# Substitutions in a nanobody against a type-4 uracil-DNA glycosylase

The target, a type-4 uracil-DNA glycosylase from Bacillota: MDRYEELVKEIALCKNCVLYEERNMAVAGSGSIGADLMLIGEGPGAEEDKNGVPFVGAAGRLLTDMLDAVDIDRDKLYVTNIVKCRPPKNRTPKDEEAAACLPYLQRQLEIIDPKVILLLGATALRYVLSPNLRITRDRGTWHQVDGRWIMATFHPAALLRDPRKKPDSFDDMVSLKLKIRELGLDV

The starting nanobody: QVQLVESGGGLVQAGGSLRLSCAASGYTPLILDVGWFRQAPGKEREGVAAMHIVLSSTLYADSVKGRFTISRDKGKNTVYLQMDSLKPEDTATYYCAALTASSGRGDFDHWGQGTQVTVSS

Co-folded model of the target and the binder:
């Protein structure tokens, strides 16, 4: 059994934190396991929980539209979240829930080995890079960590709540496309 | 509350090696980074090596690069510092530290009690 298939089965059956109790299904991730670009969000919403696929609700459709606007094919990348199970009422995950789930993200990073990571929102920024970074101040800044390039942008759900953030997010998407071209990646 | 306990220190001759261990126990908050620091008598504490857990990336002080290696045993919640080609200048108390998700300033917020490393000429 290949490593990725084993990981997805483990996530689907996972009961390591309280989020399994109210989930409909766990959401491991979707896309190409050979992807050079990986997107990391916060956690599944209602539509994701129902379908088992990340970013398929309104926020996910906006994300797809933003990627399309800069000619980035969502089918060529990998998408996942900090937590794989929907928090009740879409609340922010608690630290203990993230702690129990982050080993799956570590294995996803090991298997996929992306060259570029886009962090979607404050939760992903906090857990993947550093708790002292703030999404409003630090989005759009590139970090090079051991050969990987990492940038954060607003979570698409935040853009639905406050469309005034869209110009900044568009600038971030342009910056993402420019980095991909600079690195010679096929995304 | 996480408790960090260092071990593996001691007396070694110049050119020798030691392996320090740092075990985490007790209540386990989300640990994002782990690091090794040292302090020689009369000097300020300095960073030696650090590891970002989620990204599996490492960082070393210039003075130890190529001689020291930080690593982690995921199954035992243990972090190691392999110290090779030791010099008398490496003599210090070595501390293990953790940066948790609850750190408001991004500074290491949990520290061990330290272990003594003495390198004789």

The site was largely helical, with nonpolar target residues such as L102, Y127 and V128 lying beside a loop containing P131 and N132 and a strand containing V145. All three of the binder's recognition loops, CDR1 to CDR3, reached it. Residues are numbered sequentially along each chain, without an antibody scheme.

All structures and outcomes here are unverified predictions from a structural model. Each step changed the parent, meaning the best binder so far, and was compared with it.

## S57T and S103W

Together, S57T and S103W were expected to weaken the complex, so neither was kept. In CDR2, threonine retained serine's contact with target D146 and added V145. In CDR3, tryptophan traded a light touch on target P131 for packing against R134, and binder G106 gained a backbone hydrogen bond to target N132. These added contacts did not explain the decline.

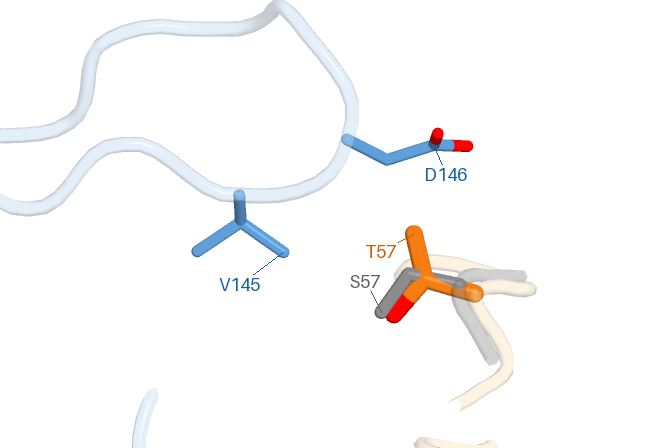
S57T near target V145 and D146, with the old side chain gray, the new one orange and target residues blue. These views use one predicted model apiece and draw its polar contacts as dashes; a bond that most other predictions lack is treated as absent in the text.

## S57G

Given S57G alone, the binder was predicted to bind worse, and the parent stayed. Glycine only grazed target V145 and D146, while binder L55 lost contact with target I150. Removing the side chain may have loosened this part of CDR2.

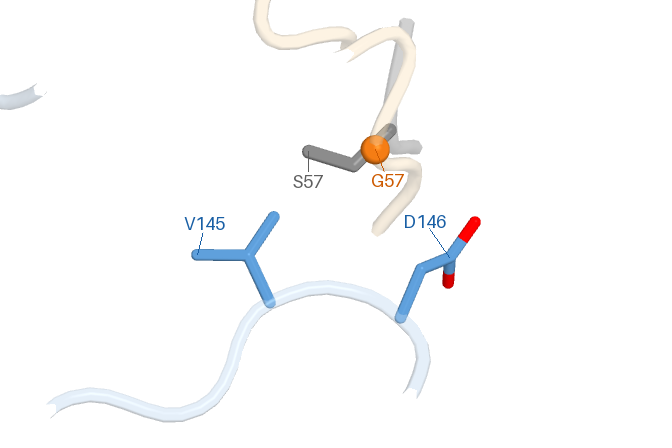
S57G beside target V145 and D146.

## L55H and A101S

The L55H and A101S mutant looked like a large step backward in the model and was dropped. It could not be placed reliably on the target. Binder L55 had rested against target V128, V145 and I150, a greasy patch that may suit polar histidine poorly. However, A101, whose backbone had bonded to target R126, changed too.

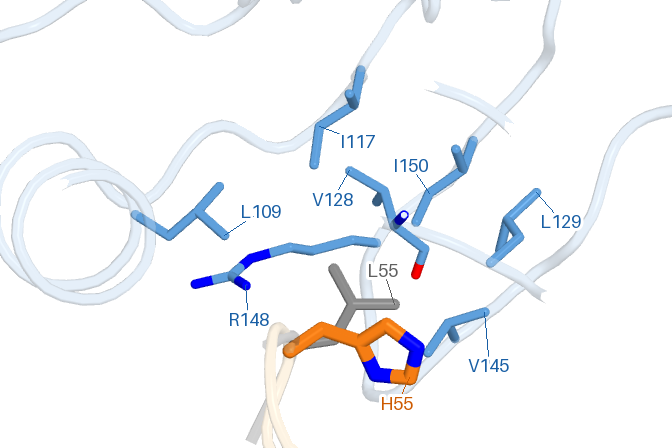
L55H among target residues including V128, V145 and I150.

## H52F, V54Y, L99K and R105H

These four substitutions were expected to weaken the complex greatly and were discarded. No dependable binding geometry emerged. In the parent, H52 had hydrogen-bonded to the target backbone at V128 and L129, which phenylalanine's side chain cannot do. Binder V54 and L99 had lain against target L102 and P131, respectively, while R105 only brushed N132. Lost bonding, extra bulk or a misplaced charge could each have contributed.

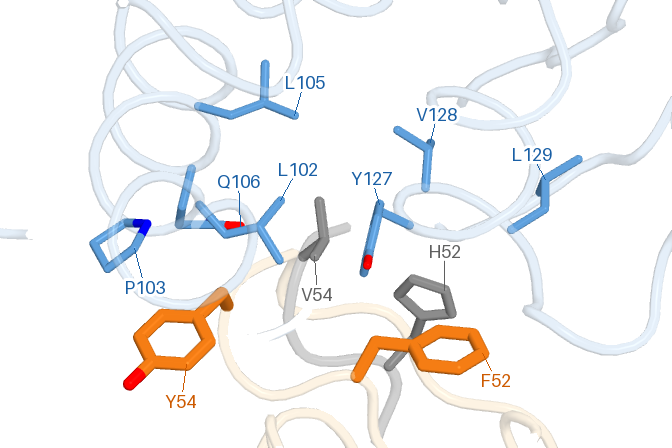
V54Y and H52F near target L102, Y127, V128 and L129.

## I53T and S102R

With I53T and S102R, predicted binding was worse, so the parent remained. Position 53 went from grazing target Q106 to bonding with it through the binder backbone, and the G106 bond to target N132 reappeared. Arginine, like serine, only skimmed target R126, and formed no salt bridge with nearby D95. The contacts left the loss unexplained.

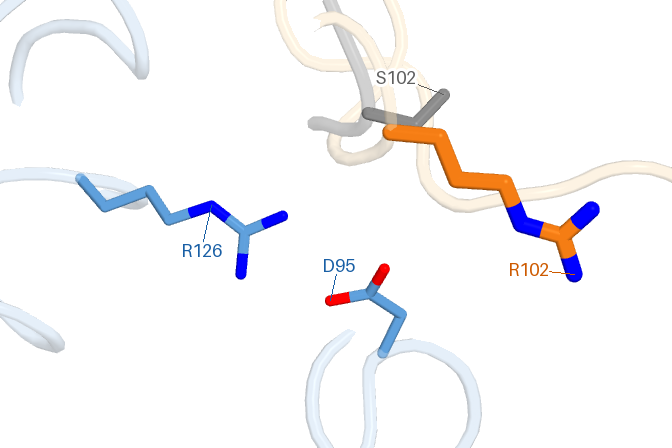
S102R near target D95 and R126.

## S102D

The S102D mutant looked like a wash in the model and was not adopted. Serine's faint contact with target R126 gave way to a negative charge near target D95. Like charges repel, but this peripheral position apparently tolerated the pairing.

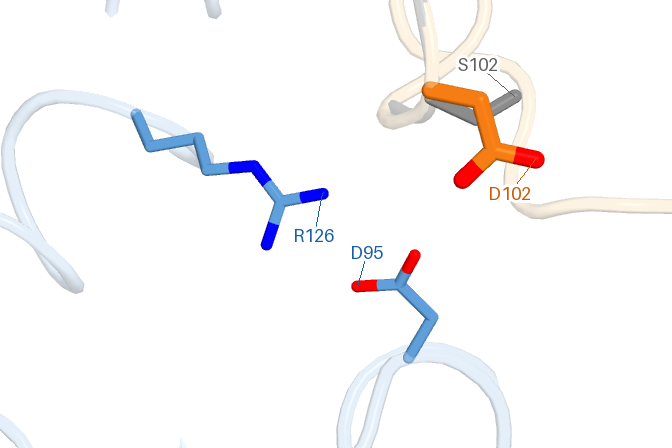
S102D near target D95 and R126.

## I53E and A101N

I53E with A101N was expected to weaken the complex sharply, and both were dropped. Glutamate's backbone bonded to target Q106, which isoleucine had only grazed. Asparagine bonded to target D95, but alanine's backbone bond to R126 disappeared, as did binder L99's packing against target P131. The new polar contacts may have come at the cost of a well-seated CDR3.

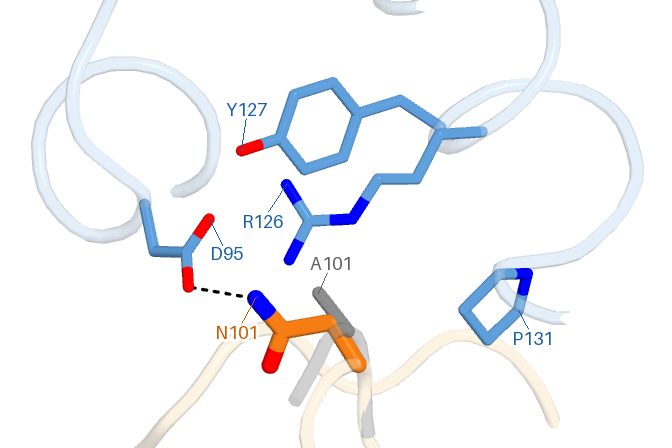
A101N near target D95, R126, Y127 and P131.

## S57H and S103E

Given S57H and S103E, the binder was predicted to bind worse, so neither was retained. Histidine kept the contact with target D146, hydrogen-bonded to it and reached V145. Glutamate grazed target R126 instead of P131, and binder G106 again bonded to N132. As in the first step, richer contacts did not account for the outcome.

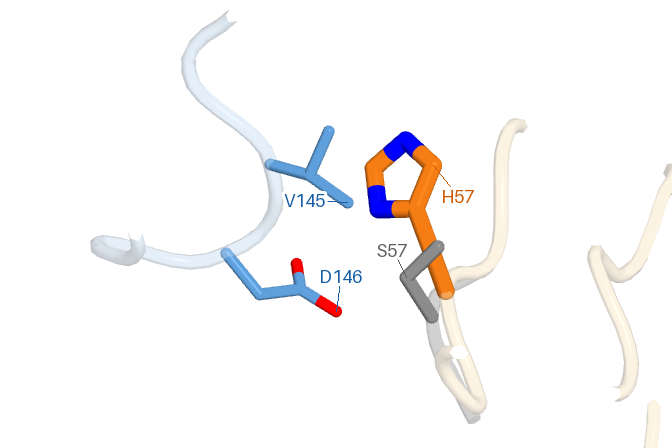
S57H beside target V145 and D146.

## S57V

The modelled S57V mutant came out about even, leaving the parent in place. Valine lay against target V145 as well as D146. Since this threonine-sized residue was tolerated, bulk at 57 probably did not explain the first step's decline.

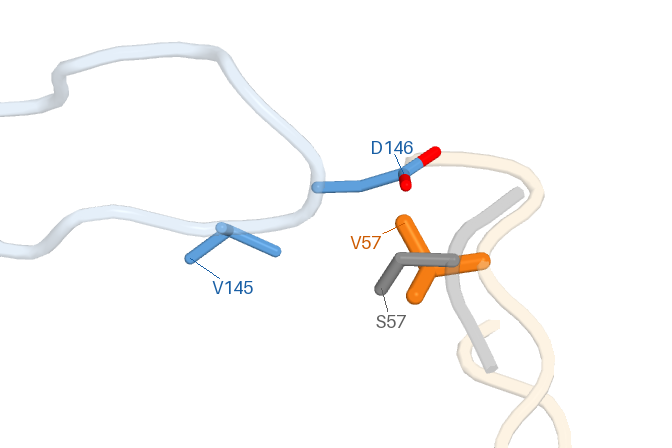
S57V beside target V145 and D146.

## G104D and D107G

G104D and D107G were expected to strengthen the complex, and this mutant became the parent. Position 104 still only brushed target N132, and 107, previously without steady contact, now did likewise. The clearest gain was a hydrogen bond from binder S103 to N132. Moving a flexible glycine along CDR3 may have let the loop settle differently, though neither substitution was tested alone.

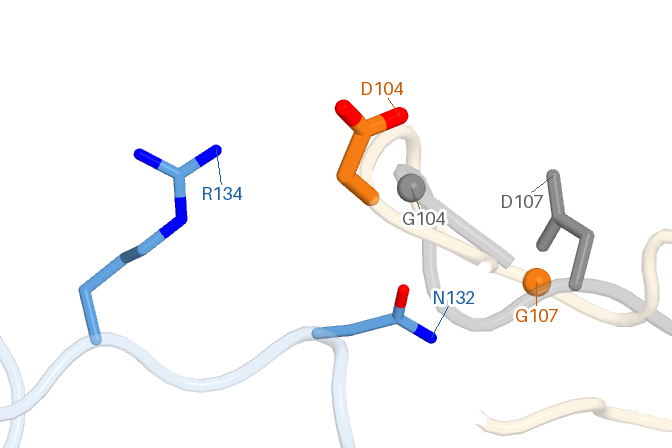
G104D and D107G near target N132 and R134.

## L30R, L32T, L55F and A101L

With these four substitutions, predicted binding was far worse, and the set was rejected. The model found no trustworthy placement. In CDR1, L30 had covered target A99, L102 and Y127, and L32 had covered Y127 and P131. Both became polar, while larger side chains replaced L55 at the V128 patch and A101 beside Y127. Disturbing all three loops left the cause unresolved.

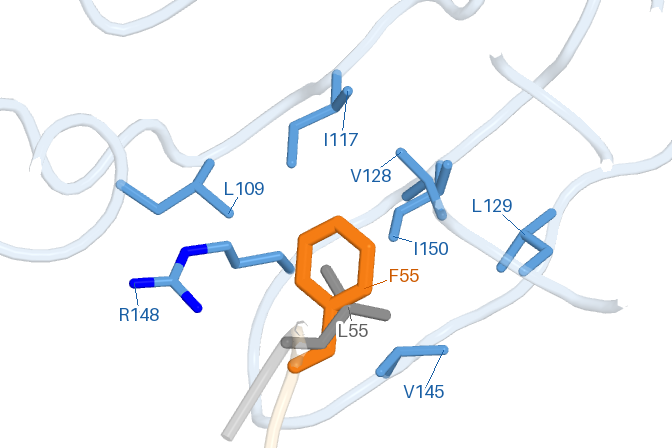
L55F among target residues including V128, V145 and I150.

## I53N

The I53N mutant looked like a step backward in the prediction and was set aside. In this parent, I53 already bonded to target Q106 through its backbone, and asparagine merely preserved that. Meanwhile, binder S103 lost its bond to target N132, suggesting an indirect effect on CDR3.

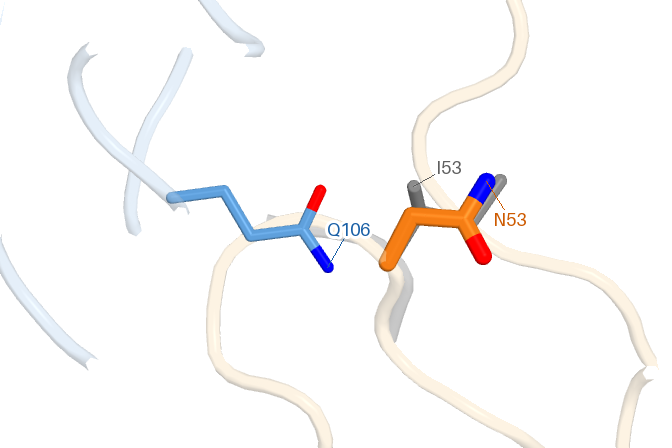
I53N beside target Q106.

## H52K

H52K was expected to strengthen the complex and was carried forward. Histidine had bonded to the target backbone at V128 and L129, whereas lysine bonded only at L129. Nearby, binder V54 gained packing against target L105, and L55 gained a backbone bond to R148. A flexible hydrogen-bond donor may have let CDR2 fit more closely than the rigid ring had.

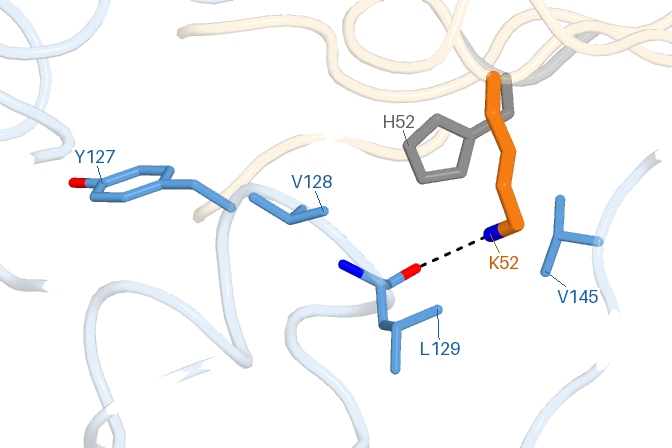
H52K near target Y127, V128, L129 and V145.

## L30S, D33E, S57G and A101M

Given these four substitutions, the binder was predicted to bind better, and it became the parent. Methionine kept alanine's backbone bond to target R126 and spread across D95, A98, A99 and Y127. Serine at 30 gave up leucine's contacts with target A99, L102 and Y127, so methionine may have taken over part of that role.

Position 33 began to graze target L129, and binder K52 now nestled against L129 and V145. S57G again lightened the contact with target D146, and L55 again lost I150. Having been unfavorable alone earlier, S57G may simply have been outweighed here, but no substitution could be credited individually.

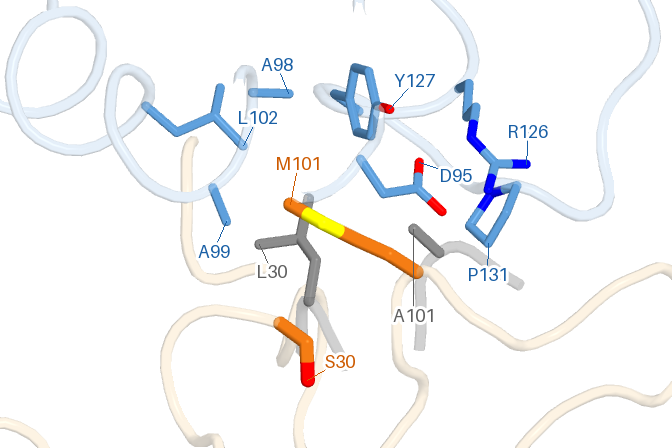
A101M and L30S near target residues including D95, A98, A99, L102 and Y127.

## L99V

The L99V mutant looked no different in predicted binding and was not kept. The shorter side chain still reached target P131, although binder K52 lost its packing against target V145. Either aliphatic residue seemed adequate against the proline ring.

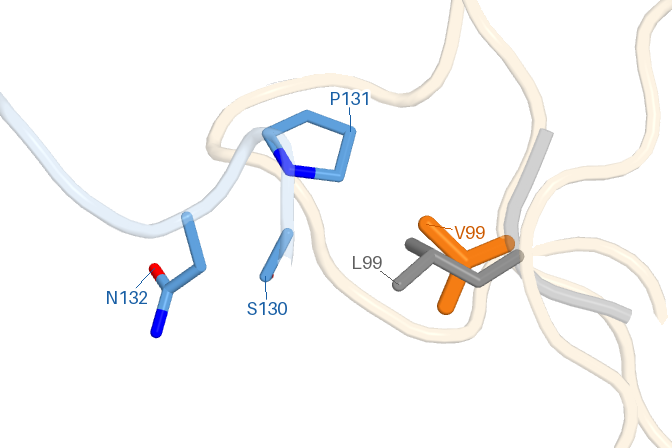
L99V near target S130, P131 and N132.

## S56A and T100L

S56A with T100L was expected to leave the complex about unchanged, so the parent stayed. Position 56 still grazed target D146 but no longer E110, and 100 remained at the fringe of P131. Binder L55 lost its backbone bond to target R148 without evident cost.

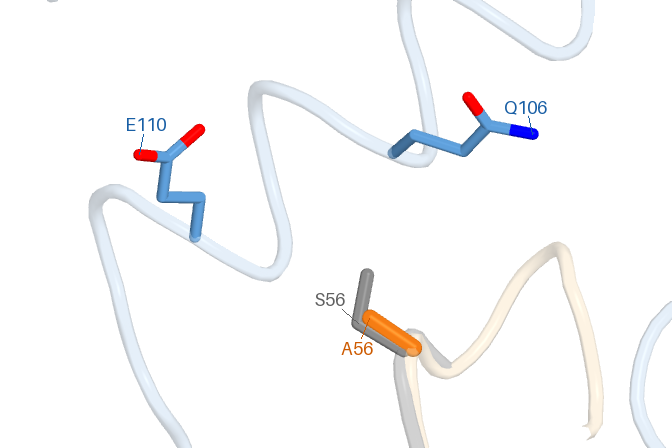
S56A near target Q106 and E110.

## The final design

The best design carried L30S, D33E, H52K, S57G, A101M, G104D and D107G. It was predicted to bind far better than the start, with a confidently modelled interface.

Its sequence: QVQLVESGGGLVQAGGSLRLSCAASGYTPSILEVGWFRQAPGKEREGVAAMKIVLSGTLYADSVKGRFTISRDKGKNTVYLQMDSLKPEDTATYYCAALTMSSDRGGFDHWGQGTQVTVSS

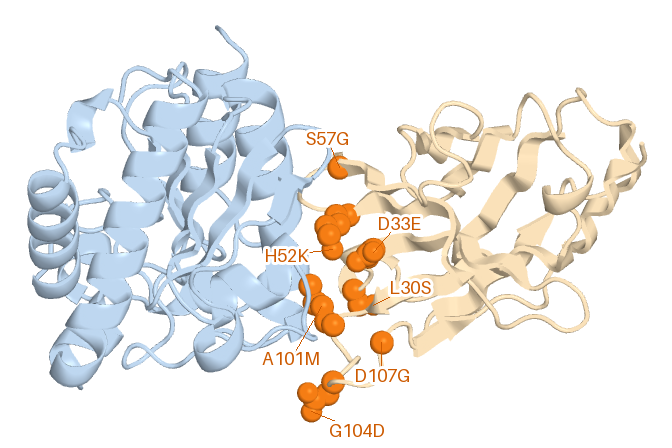
The final complex, with the target pale blue, the binder pale orange and side chains that differ from the start as orange spheres.

## What this target wants

The predictions favored broad nonpolar coverage secured by hydrogen bonds involving backbone atoms. In CDR2, that meant lysine at 52 bonding to the backbone of target L129, V54 against L102, L105 and V128, L55 against V128 and V145, and L59 against V145. Binder L32 covered target Y127 and P131, and either leucine or valine at 99 served against P131.

At binder position 101, the favored design had a long, flexible methionine reaching target A98, A99 and Y127 while keeping the backbone bond to R126. Near target N132, the pairing of D104 and G107 was preferred.

The predictions argued against asparagine at 53 and against glycine at 57 on its own. Replacing L55 with a ring, or A101 with serine, asparagine or leucine, also warrants caution, though these were tried only in combinations. Extra contacts around target D146 or Q106 did not, by themselves, signal better predicted binding.